Client: The target is Cys-tRNA(Pro)/Cys-tRNA(Cys) deacylase: MKTNAARLLDSLGIAYSLRDYDVDPDDLSAETVAAKVGMPAEQVFKTLVAKGDRTGVLMAVVPGNAELDLKALARLSGDRKVDTVPLKELQPLTGYIRGGVTALGGKKDYPVFVDETLELFDEVAVSAGVRGTQIVLAPADYLRVTKGKPGPISRPKA

The starting minibinder is: RMSEERLERLAFRALEIILASAKRRGKHVTDAEVERKYAQISALRASGSPAVKASLLRRHAEIEAR

Modelled complex:
Amino acid sequence: MKTNAARLLDSLGIAYSLRDYDVDPDDLSAETVAAKVGMPAEQVFKTLVAKGDRTGVLMAVVPGNAELDLKALARLSGDRKVDTVPLKELQPLTGYIRGGVTALGGKKDYPVFVDETLELFDEVAVSAGVRGTQIVLAPADYLRVTKGKPGPISRPKA
Amino acid sequence: RMSEERLERLAFRALEIILASAKRRGKHVTDAEVERKYAQISALRASGSPAVKASLLRRHAEIEAR
Repeated sequence: MKTNAARLLDSLGIAYSLRDYDVDPDDLSAETVAAKVGMPAEQVFKTLVAKGDRTGVLMAVVPGNAELDLKALARLSGDRKVDTVPLKELQPLTGYIRGGVTALGGKKDYPVFVDETLELFDEVAVSAGVRGTQIVLAPADYLRVTKGKPGPISRPKA
Repeated sequence: RMSEERLERLAFRALEIILASAKRRGKHVTDAEVERKYAQISALRASGSPAVKASLLRRHAEIEAR
């Protein structure tokens, strides 16, 4: 069954492919997803939901092998402070569950901020909005569809 | 089209993230793996730069020496 994200891309005539994987509910990490779909972790991007003191709810898109840099995100979004939302707030705010968050088509048009390393690659993977399916597409198309603002919002994991 | 300067900066950031992740997993990243990643990135731009490749390999060696 096609997800809302895939339907959006179809309606816009954007080329993409789907990669399915078996979900392990005890390991939802983007690095594990990358291994299962056969892509480098730096090319599999996770979508995190955060809240800025001026901006409100926003989405941050970073490499699966990286950590979100909240201070850099705040600078990019124009907020004094940004924090990730508590897990319990995720589904009420977005309609998504952990491991299935996407910036591609949602109930609300939250501002999207994207780690600029995404622009290095020919293809990247993001969640289709459900656990078990990744959408693979060109970074330029991703940025255009999401209206994502690129910036240096990732850092190495400690 | 991405400039050489921007390509180098983004490639350096990506390399640091890759190496930190590999270290946490107990894995070593070889020069050949760095070269293959750079070849992939530069092929898309149809403007590969031996200077940027050499700079990336020097950065790799610097990070490994830490």

Consultant: All structures and outcomes here are computed predictions, not measurements.

Client: What does the binder mutation K53Q do in the first round?

Consultant: It is predicted to destabilize the complex. Neither lysine nor glutamine at this helix 3 position holds a target contact, so there is no local explanation. Elsewhere, salt bridges to target Glu116 and Glu31 disappear. The starting design remains the incumbent.

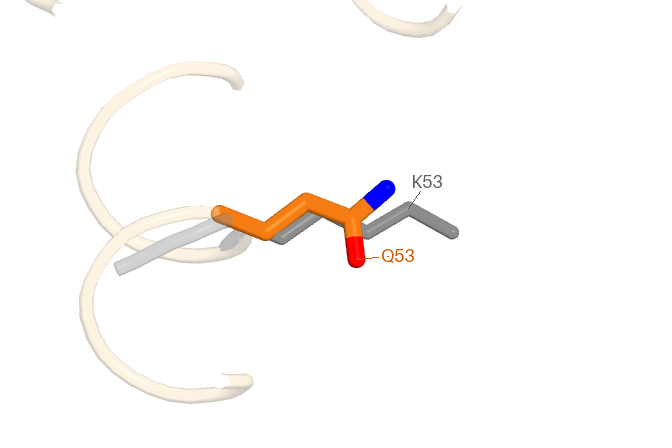
K53Q overlaid on the new pose, old side chain gray and new orange; target residues, otherwise blue, are too distant to appear. Throughout, dashed lines are the polar contacts of just the one model drawn; the text follows the consensus of the predictions, so the two can differ.

Client: What about R45A, in helix 2?

Consultant: Predicted affinity decreases sharply. Binder Arg45 hydrogen-bonds to the backbone of target Glu119 and Leu120 and rests against Leu120. Alanine keeps none of this, which may explain why the binder shifts.

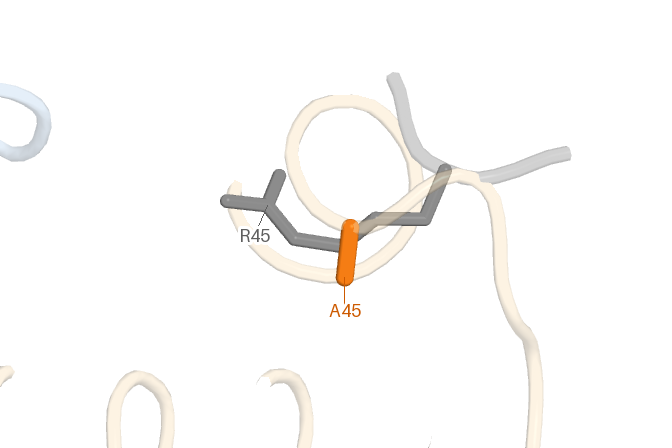
R45A overlaid on the new pose, with no target residue in range.

Client: And K37M, in the same helix?

Consultant: The modelled interface improves, making this the incumbent. Binder Lys37 has a salt bridge to target Glu42 and a hydrogen bond to Gln43, while methionine has no lasting contact. The benefit may be indirect: binder His60 now bonds to target Glu42, binder Lys53 pairs with target Asp122, and binder Glu16 meets target Pro156.

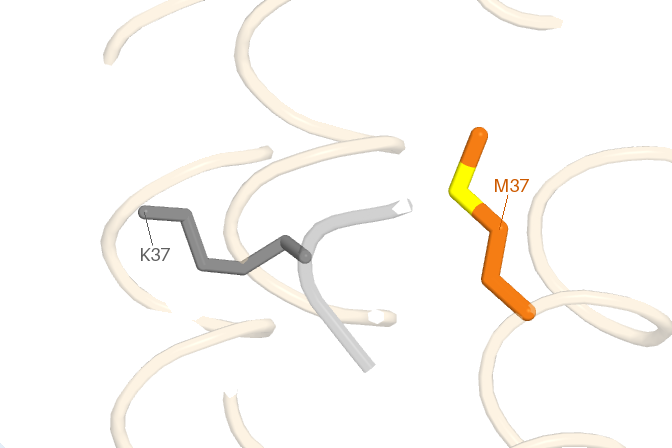
K37M overlaid on the new pose, with no target residue nearby.

Client: How does S49R, in helix 3, fare?

Consultant: It is expected to hurt and is dropped. Binder Ser49 grazes target Leu120, whereas arginine finds no steady partner. The contacts just gained by binder Glu16, Lys53 and His60 also vanish.

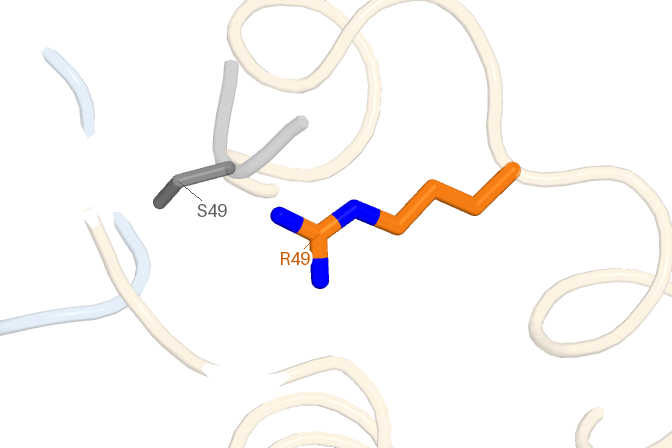
S49R overlaid on the new pose, with no target residue close enough to draw.

Client: What happens with A14R and E16R, both in helix 1?

Consultant: Predicted affinity is about unchanged, so the incumbent stays. Binder Ala14 only brushes the target, while Arg14 lies against target Leu120 and Phe121 and pairs with Glu42. Binder Arg16, like glutamate, rests on target Pro156. Losing the binder's Lys53 and His60 links may offset the gains.

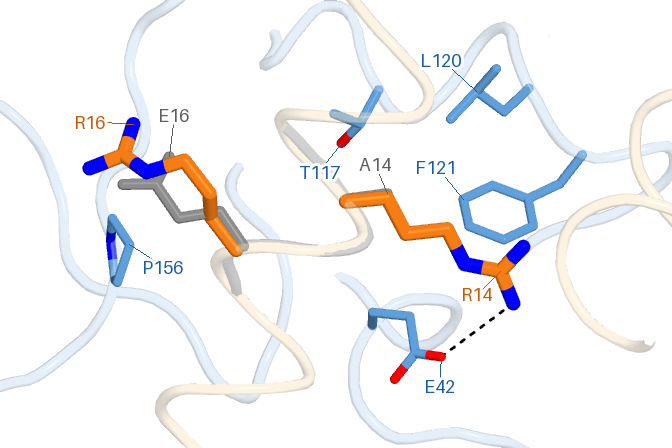
A14R and E16R with target Glu42, Thr117, Leu120, Phe121 and Pro156.

Client: And R9Q with A20L, also in helix 1?

Consultant: The modelled interaction gets much weaker. Binder Arg9 forms a salt bridge with target Glu116 that neutral glutamine cannot make. Binder position 20 touches target Pro156 as either alanine or leucine. The lost charge is a plausible cause, but the mutations are not separated.

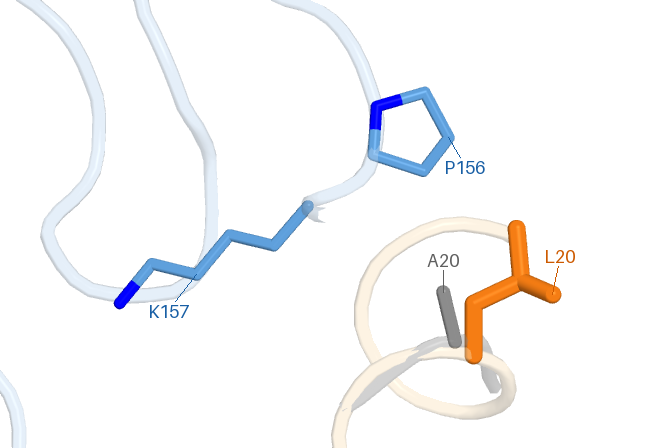
A20L with target Pro156 and Lys157.

Client: What does E16D do?

Consultant: The modelled interface deteriorates. Aspartate keeps the charge of binder Glu16 but is one carbon shorter and hardly reaches target Pro156, suggesting that length matters. The binder's Lys53 and His60 links are lost too.

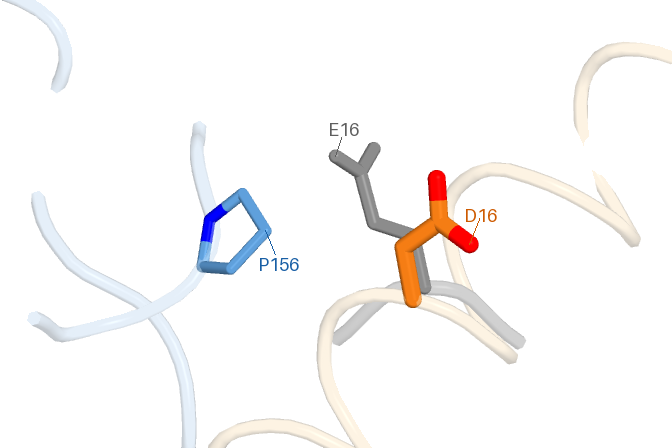
E16D with target Pro156.

Client: How about V34I, in helix 2, with K53Q?

Consultant: Together they are predicted to stabilize the complex, and both join the incumbent. Binder position 34 has no steady target contact before or after. Binder Gln53 trades lysine's salt bridge with target Asp122 for hydrogen bonds to that side chain and the backbone of Leu120 and Asp122, and it settles against Phe121. An amide can both donate and accept hydrogen bonds, which suits exposed backbone. Still, K53Q alone is unfavorable in the starting design, so its value may depend on binder Met37, Ile34 or both.

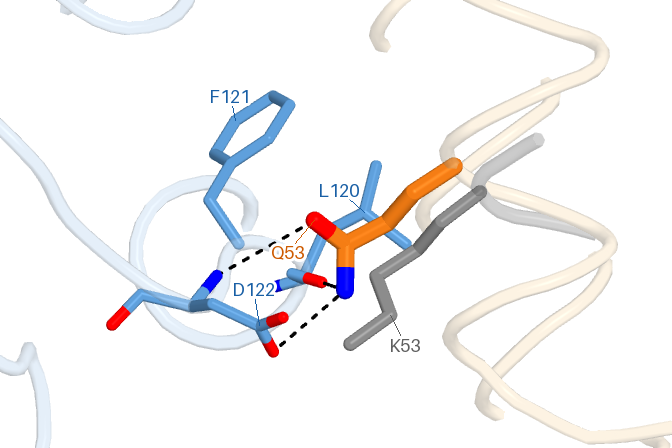
K53Q with target Leu120, Phe121 and Asp122.

Client: What comes of L7M and I17E, in helix 1?

Consultant: Predicted affinity decreases. Binder position 7 only skims target Leu120 either way. Binder Ile17 nestles against target Asn65, Ala66 and Pro156. Glutamate gains a hydrogen bond to target Ser154, but loses Asn65 and brings negative charge near Asp115, a likely source of repulsion.

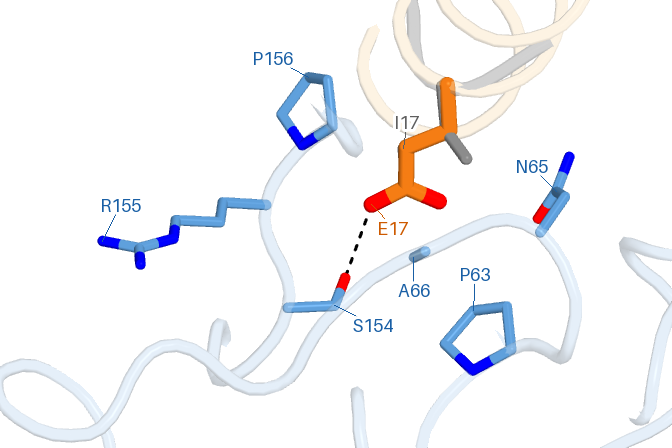
I17E with target Asn65, Ala66, Ser154, Pro156 and their neighbors.

Client: And L10V with E16D, on that same helix?

Consultant: This pair is expected to hurt badly. Binder Leu10 touches target Glu116, and valine adds Thr117 and Leu120, while binder Asp16 again scarcely reaches target Pro156. Binder Gln53 loses its hold on target Phe121 and the Leu120 backbone, which may outweigh the new packing.

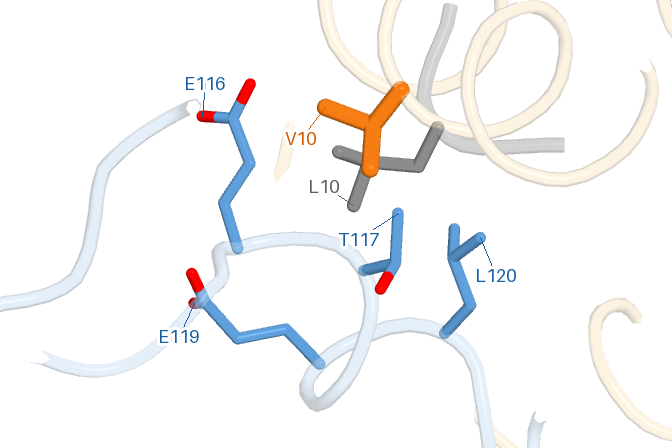
L10V with target Glu116, Thr117, Glu119 and Leu120.

Client: What does S49R do on the present incumbent?

Consultant: The modelled interaction gets stronger, and the mutation is kept. Binder Ser49 by now hydrogen-bonds to the backbone of target Leu120. Arginine preserves that bond, leans on Leu120 and adds a salt bridge to target Asp122. Unlike in round four, binder position 53 carries no lysine paired with that acid, which may leave it free for arginine.

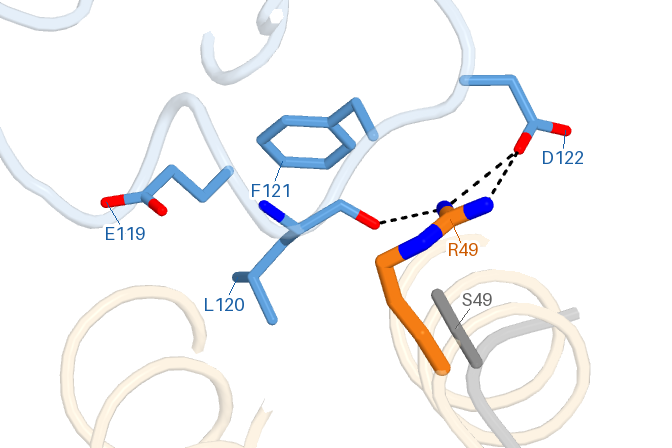
S49R with target Glu119, Leu120, Phe121 and Asp122.

Client: How does R13Q, in helix 1, turn out?

Consultant: It is predicted to destabilize the complex severely. Binder Arg13 forms salt bridges with target Asp115 and Glu116, hydrogen-bonds to Ser154, and lies against Thr117 and Pro152. Glutamine makes only glancing contacts, apparently lacking the charge and reach this acidic patch calls for.

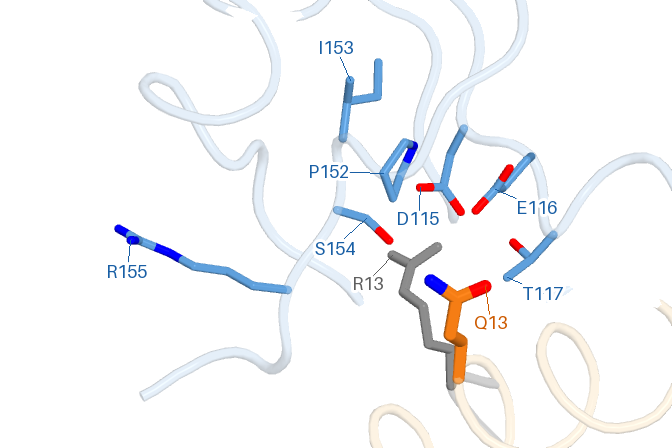
R13Q with target Asp115, Glu116, Thr117, Pro152, Ser154 and their neighbors.

Client: And R6Y, earlier in that helix?

Consultant: The modelled interface is about as good as before, and the incumbent stands. Binder Arg6 has salt bridges to target Glu116 and Glu119. Tyrosine rests against the former and hydrogen-bonds to the latter, which seems to compensate.

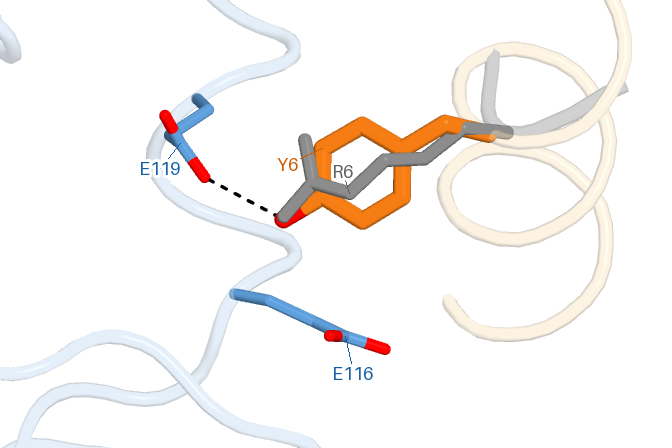
R6Y with target Glu116 and Glu119.

Client: What about E16Y with R49S?

Consultant: Predicted affinity decreases steeply. Binder Tyr16 retains the contact with target Pro156, but binder Ser49 keeps none of arginine's links to target Leu120 and Asp122. The binder moves, and its Gln53 loses target Phe121 and Asp122. Removing arginine probably contributes, though tyrosine may share the blame.

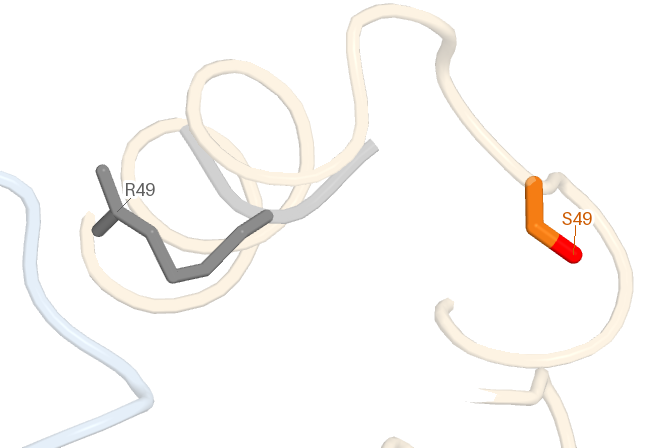
R49S overlaid on the new pose, with no target residue in range.

Client: And R49W with Q53A, in helix 3?

Consultant: The modelled interface deteriorates greatly. Binder Trp49 lies against target Asp122 without arginine's salt bridge or backbone bond. Binder Ala53 merely brushes target Leu120, giving up glutamine's contacts with Phe121 and Asp122. Bulk appears a poor substitute for polar bonding here.

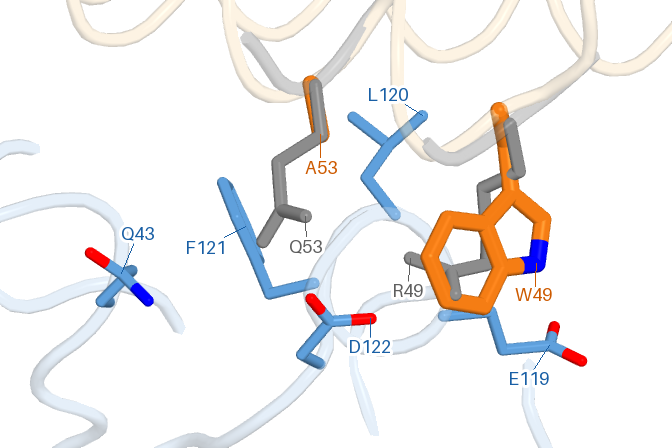
R49W and Q53A with target Gln43, Glu119, Leu120, Phe121 and Asp122.

Client: What do R9Q and Q53D do together?

Consultant: They are expected to hurt considerably. Binder Gln9 again loses the bridge to target Glu116, and binder Asp53 keeps none of glutamine's contacts, perhaps repelled by target Asp122. The binder repositions, and its Arg49 leaves target Leu120. Either mutation could be responsible.

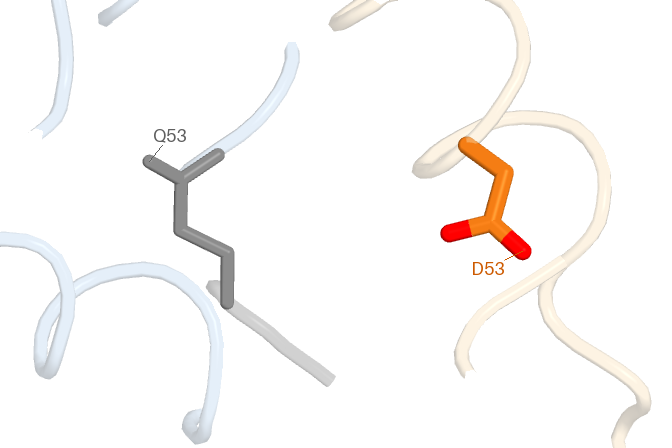
Q53D overlaid on the new pose, with no target residue nearby.

Client: Which design is best overall?

Consultant: The incumbent from round eleven, carrying V34I, K37M, S49R and K53Q. Its modelled interface is far better than the starting one and is predicted with confidence.

Its sequence is: RMSEERLERLAFRALEIILASAKRRGKHVTDAEIERMYAQISALRASGRPAVQASLLRRHAEIEAR

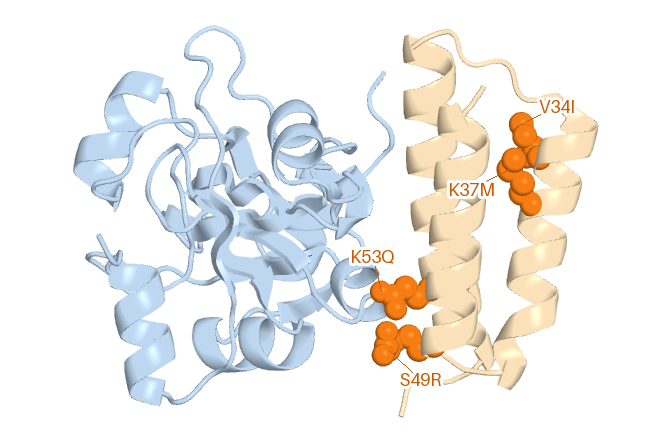
The final complex, target pale blue and binder pale orange, with side chains changed from the start as orange spheres.

Client: What does this target want from a binder?

Consultant: The predictions favor positive charge on helix 1 facing target Asp115 and Glu116, most clearly binder Arg13 and probably Arg9. Binder position 6 accepts arginine or tyrosine. They also favor nonpolar packing from binder Leu10 and Ile17, though these are changed only in paired mutations, and a side chain at 16 long enough to reach target Pro156.

On helix 3, they favor binder Arg49 and Gln53 together, bonding to the target's Leu120 to Asp122 stretch. That preference appears with binder Met37 and Ile34 present; each of the two mutations is unfavorable in an earlier background. Binder Leu56, Leu57 and His60 add contacts with target Phe121, Pro40 and Glu42, respectively.

The predictions argue against acids at binder positions 17 and 53, shortening position 16, and replacing Arg13 with glutamine. Keeping binder Arg45 also looks prudent: alanine there is very costly in the starting model, although the arginine has no steady contact in the final one.